# A nanobody against the FimD/PapC C-terminal domain

The target is a FimD/PapC C-terminal domain-containing protein from Enterobacteriaceae: MADFNTRVGRRVLMTLLYRGLPVPFGAEAKLKEGGSGIVGDDGQVYLTGVPEEGEISVAWSGAKQCTVHYHLAEQPEGASIIMQEEECH

The starting binder is a 121-residue nanobody (VHH): QVQLVESGGGLVQAGGSLRLSCAASGRTSNIDSMGWFRQAPGKEREFVAVVFVSGGSTDYAHSVKGRFTISRDNAKNTVYLQMNSLKPEDTAVYYCAVFRQLSSGAFGPYWGQGTQVTVSS

Residues are numbered sequentially along each chain, without an antibody numbering scheme. All structures and binding effects here are computed, and none has been measured.

The site combines target strands, which carry R11, L13, S36 to I38, Q44 to Y46, T48 and M83, with a target loop running from E77 to I81. At the start, the binder's CDR3 lies along the strands, CDR1 reaches target R11 and Y46, and CDR2 meets target R11 and S80. Framework residues cover target L13, Q44 and M83. Each candidate makes one change to the template, meaning the best design so far.

## Around target S80 and I81

The first candidate changes F to R at position 99 in CDR3, where the phenyl ring rests against target Y46 and I81. Predicted binding of this mutant is greatly diminished. No reliable bound arrangement emerges, so there are no new contacts to inspect. A charged group is probably hard to accommodate between an aromatic and an aliphatic side chain. The template keeps F99.

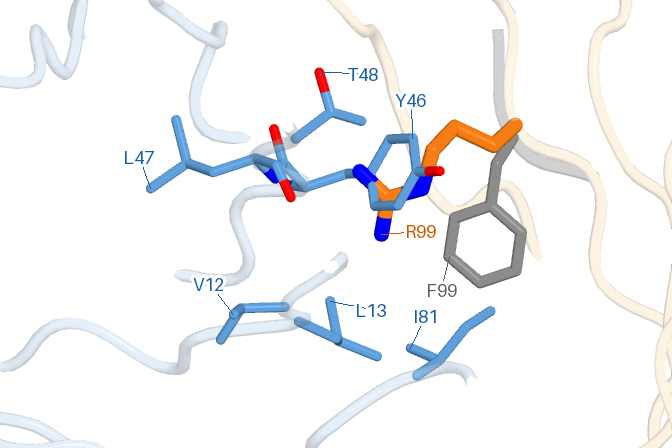
F to R at position 99, laid onto the template's pose near target L13, Y46 and I81, with the old side chain gray, the new one orange and target residues blue. Here and below, any dashes link polar atoms that lie close in one sampled model; the text counts only contacts that most of the models share.

In CDR2, V50 only grazes target S80 and I81. If V to N at position 50 is introduced, the predicted verdict is essentially no change. The asparagine is just as loosely engaged, while binder H62 picks up a contact with target E77. Such light contact may explain why polarity matters little here. V50 stays.

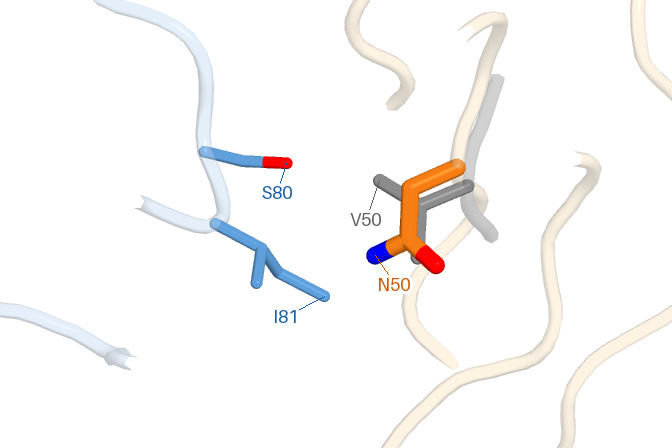
V to N at position 50, beside target S80 and I81.

Next comes F to P at position 52, replacing a CDR2 ring that lies against target R11 and S80. The computed affinity roughly equals that of the template. Proline only brushes target R11 and no longer reaches S80, which suggests that the large ring brings little net benefit. The change is not adopted.

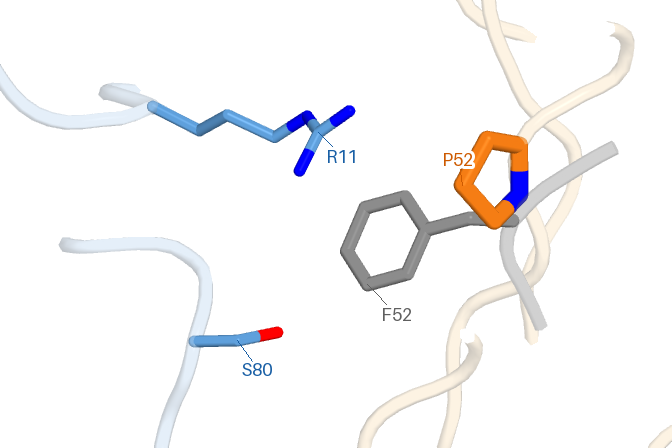
F to P at position 52, near target R11 and S80.

## The strand face around target Y46

P109 in CDR3 touches target L13 and Q44. What P to I at position 109 does, in the model, is boost binding. Isoleucine keeps both contacts and extends to target V45 and Y46, so a branched hydrocarbon seems to fill this patch more completely than proline's compact ring.

The surroundings adjust too. Binder F37 gains contact with target L13, binder V50 with target I81, and binder A106 with target S36. Meanwhile, binder Q101 loses its hydrogen bond to target T48, and A106 loses its backbone hydrogen bonds to target S36 and I38. The gain may therefore partly reflect a reseating of CDR3. The I109 design becomes the template.

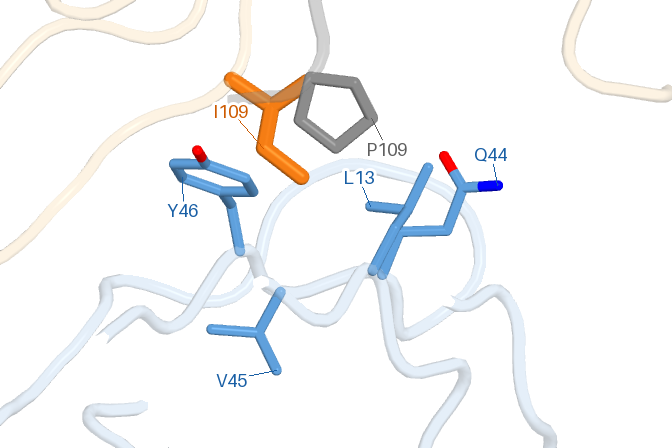
P to I at position 109, with target L13, Q44, V45 and Y46.

In CDR1, D32 forms a salt bridge with target R11 and a hydrogen bond to target Y46. The expectation from the model is that D to E at position 32 strengthens binding. Glutamate preserves both polar interactions and also lies against Y46. Its extra methylene plausibly adds contact with the ring while still delivering the negative charge to R11. E32 joins I109 in the template.

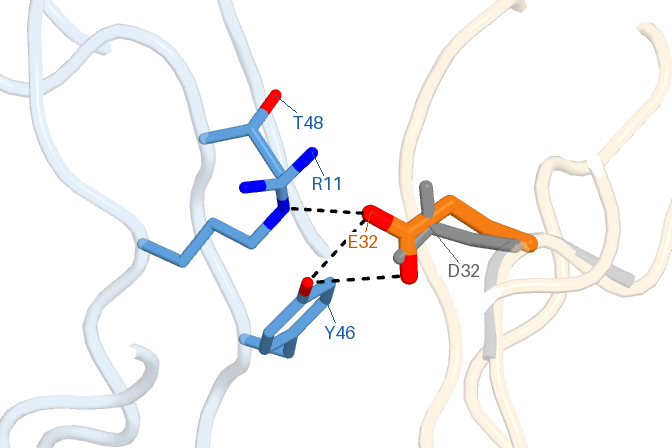
D to E at position 32, with target R11, Y46 and T48.

Another candidate changes F to V at position 99, where the ring still spans target Y46 and I81. This variant's predicted affinity decreases. Valine touches Y46 but falls short of I81, and binder I109 loses its contacts with target Q44, V45 and Y46. Being nonpolar is apparently not enough: the residue may need to bridge strand and loop to keep CDR3 seated. F99 is retained.

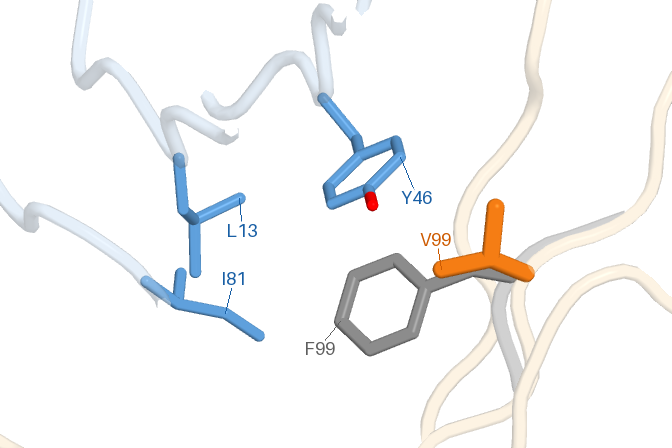
F to V at position 99, near target L13, Y46 and I81.

The change I to W at position 109 replaces the side chain covering target L13, Q44, V45 and Y46. The mutant's modelled binding is sharply diminished, and the complex cannot be placed with confidence. Since isoleucine improves on proline here, the likely reading is a space that suits a medium side chain but cannot take a rigid indole. The template keeps I109.

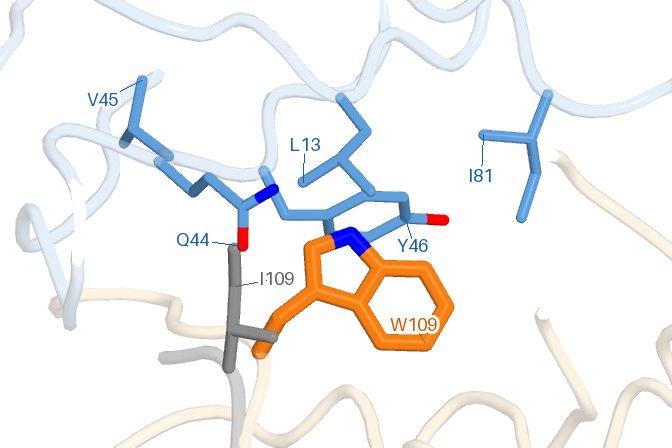
I to W at position 109, laid onto the template's pose among target L13, Q44, V45, Y46 and I81.

## CDR3 along target S36 to I38

In the current template, binder F107 makes the backbone hydrogen bonds to target S36 and I38, and its ring sits against target Y46 and T48. With F to I at position 107, the predicted verdict is impairment. Isoleucine keeps the same hydrogen bonds and the same neighbors, so the contacts alone do not explain the loss. A flat ring may fit this surface better than a side chain that branches next to the backbone. F107 stays.

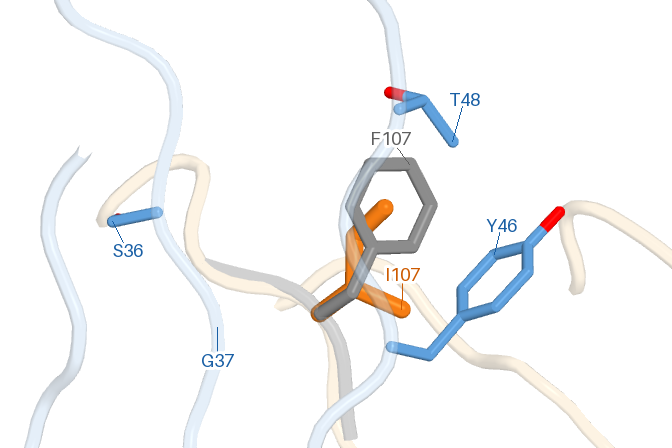
F to I at position 107, near target S36, G37, Y46 and T48.

Next door, binder A106 nestles against target S36, G37 and I38. The predicted affinity conferred by A to G at position 106 trails far behind that of the template. Glycine has only glancing contact with S36 and G37 and loses I38, although binder L102 now touches that residue. The methyl group probably provides a close fit, and removing it may also loosen the loop beside its backbone hydrogen bonds. A106 is kept.

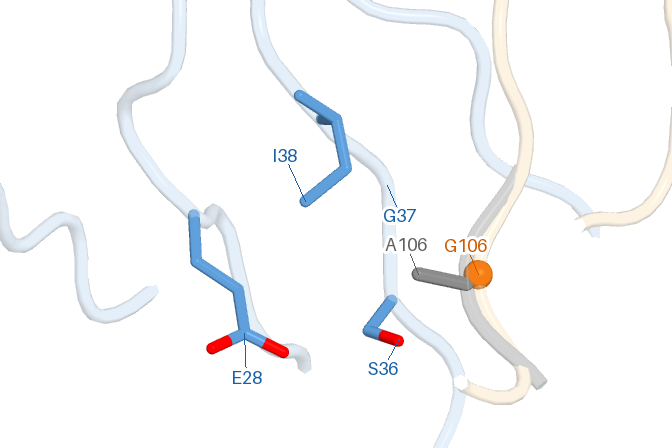
A to G at position 106, with target E28, S36, G37 and I38.

The following candidate changes A to Y at position 106, at the same contact with target S36 to I38. Its computed effect is to reduce binding severely. Yet tyrosine retains all of alanine's partners, reaches target E28 and K30, and forms a hydrogen bond to K30. These added contacts do not account for the result. Taken with glycine, it suggests that the position needs a small side chain and that bulk strains the fit. Alanine remains.

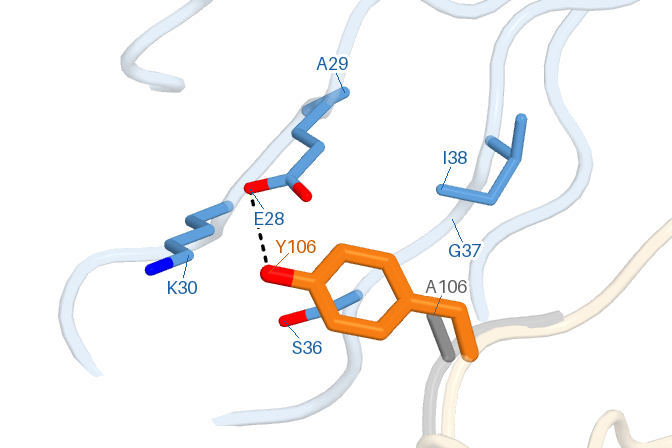
A to Y at position 106, with target E28, A29, K30, S36, G37 and I38.

The change F to T at position 107 again replaces the ring lying on target Y46 and T48. The prediction is that it weakens binding greatly. Threonine preserves the backbone pairing with target S36 and I38, still touches Y46, and adds hydrogen bonds to the backbone of target S36 and Y46. However, it loses T48, and binder I109 comes away from target Q44, V45 and Y46. As with isoleucine, a branched side chain seems a poor substitute for the ring, and the new polar bonds do not appear to compensate. The template keeps F107.

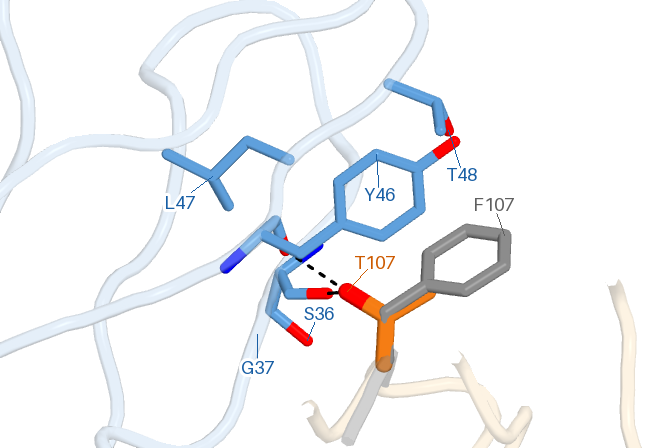
F to T at position 107, near target S36, G37, Y46, L47 and T48.

## CDR2 and the base of CDR3

The next change is F to W at position 99, the bridge between target Y46 and I81. The variant's computed affinity decreases steeply, and the model finds no dependable binding geometry. Tryptophan is aromatic but may be too large for this space. Together with arginine and valine, it points to a need for both nonpolar character and a particular size. F99 stays.

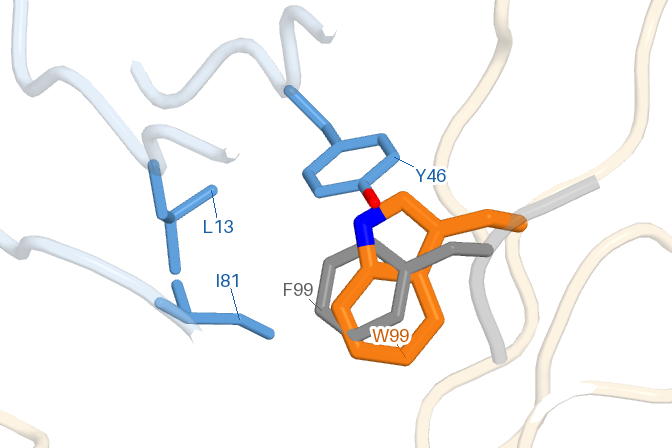
F to W at position 99, near target L13, Y46 and I81.

In CDR2, F to I at position 52 replaces the ring touching target R11 and S80. Predicted binding of this mutant is enhanced. Isoleucine keeps the R11 contact and gives up S80. Elsewhere, binder S33 gains a hydrogen bond to target Y46, and binder D59 gains contact with target A79. A smaller side chain may let these neighbors settle closer. Proline, tried on an earlier template, also sheds bulk but hardly reaches R11, which could explain its neutral result. I52 enters the template alongside E32 and I109.

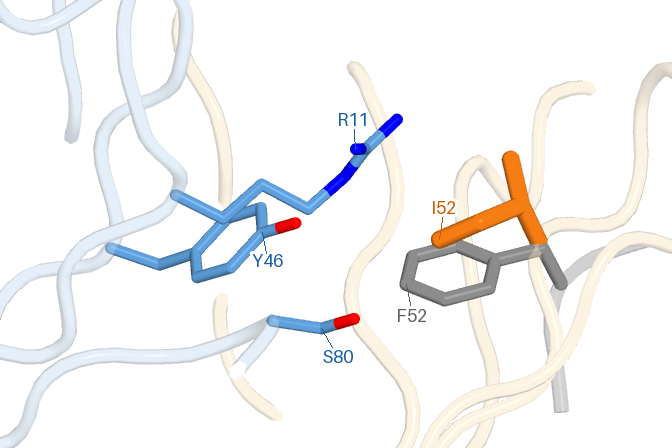
F to I at position 52, with target R11, Y46 and S80.

Further along CDR2, G55 has no persistent contact with the target. If G to S at position 55 is introduced, the modelled verdict is little or no change. Serine likewise finds no lasting partner, though binder F47 gains a contact with target S80. The position probably lies too far from the surface for a small addition to matter. G55 is retained.

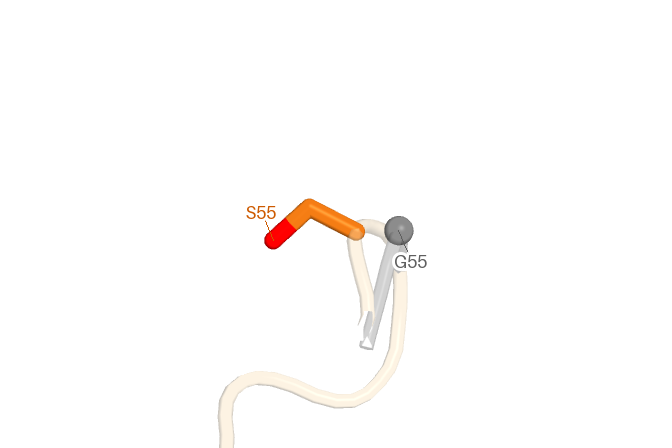
G to S at position 55, with no target residue close enough to be drawn.

F to W at position 99 is now tried on the template containing I52, where F99 still contacts target Y46 and I81. The predicted affinity falls far short of the template's, again without a credible bound structure. The change in CDR2 does not seem to have made room for an indole. Phenylalanine remains.

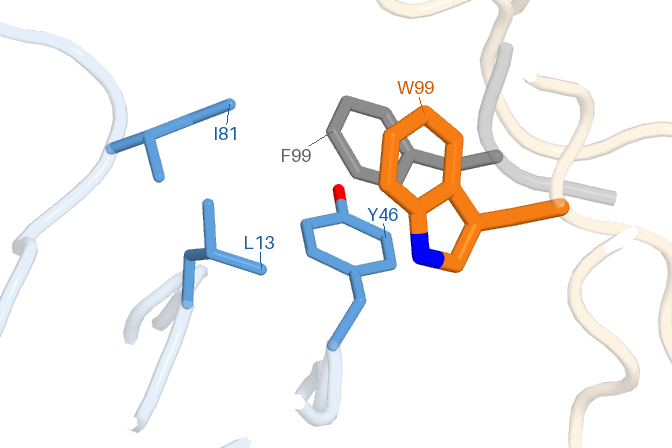
F to W at position 99, near target L13, Y46 and I81.

The neighboring CDR3 residue, R100, makes no consistent target contact. What R to A at position 100 does, by prediction, is leave binding about as it was. Alanine also stays clear of the target, while binder L102 gains contact with target I38. The arginine's charge and length appear to contribute little to recognition. The template keeps R100.

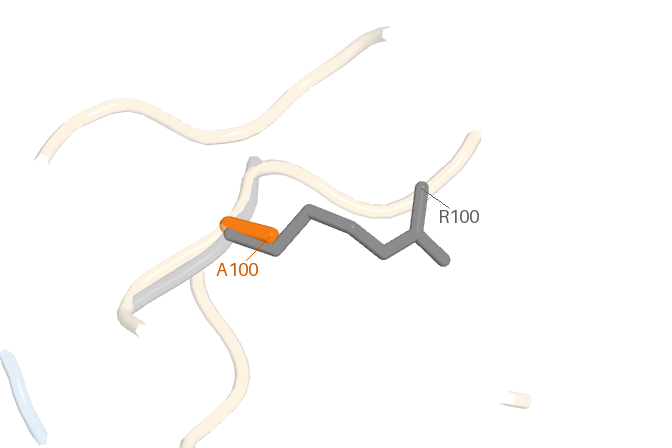
R to A at position 100, with no target residue close enough to be drawn.

## The assembled complex

The best design carries D to E at position 32, F to I at position 52 and P to I at position 109. It is predicted to bind far better than the starting nanobody, and its interface is modelled with confidence.

Its sequence is: QVQLVESGGGLVQAGGSLRLSCAASGRTSNIESMGWFRQAPGKEREFVAVVIVSGGSTDYAHSVKGRFTISRDNAKNTVYLQMNSLKPEDTAVYYCAVFRQLSSGAFGIYWGQGTQVTVSS

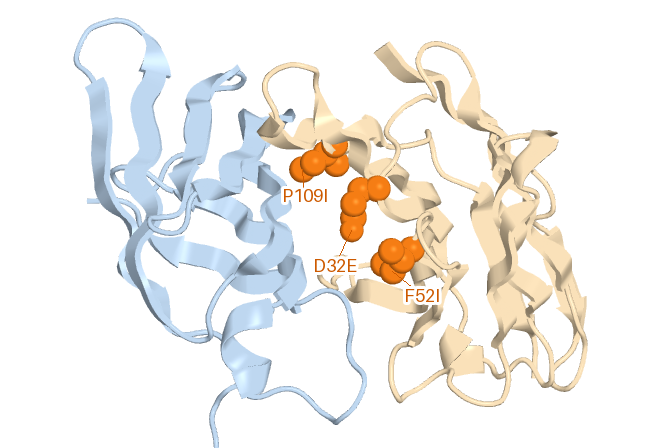
The whole final complex, with the target pale blue, the binder pale orange and the side chains that differ from the start shown as orange spheres.

## What this target wants from a binder

The predictions favor a binder that surrounds target Y46 with closely fitted side chains. In CDR3, that means phenylalanine at 99 to bridge target Y46 and I81, phenylalanine at 107 over target Y46 and T48, and isoleucine at 109 across target L13 and Q44 to Y46. Alanine suits position 106, next to the backbone pairing of binder F107 with target S36 and I38.

Target R11 is best served in these models by glutamate at binder position 32 and isoleucine at 52, with binder E32 and S33 both hydrogen bonding to target Y46. Binder D59 holds the target loop at G78 to S80, while framework residues F37, F47 and W111 collectively cover target L13, Q44, I81 and M83. These supporting positions are untested, as is S33. Binder positions 50, 55 and 100 each tolerate the one substitution tried.

The predictions argue against tryptophan at 99 or 109, arginine or valine at 99, glycine or tyrosine at 106, and isoleucine or threonine at 107. Within CDR3, they favor side chains of matching size and shape over ones that simply add contacts or hydrogen bonds.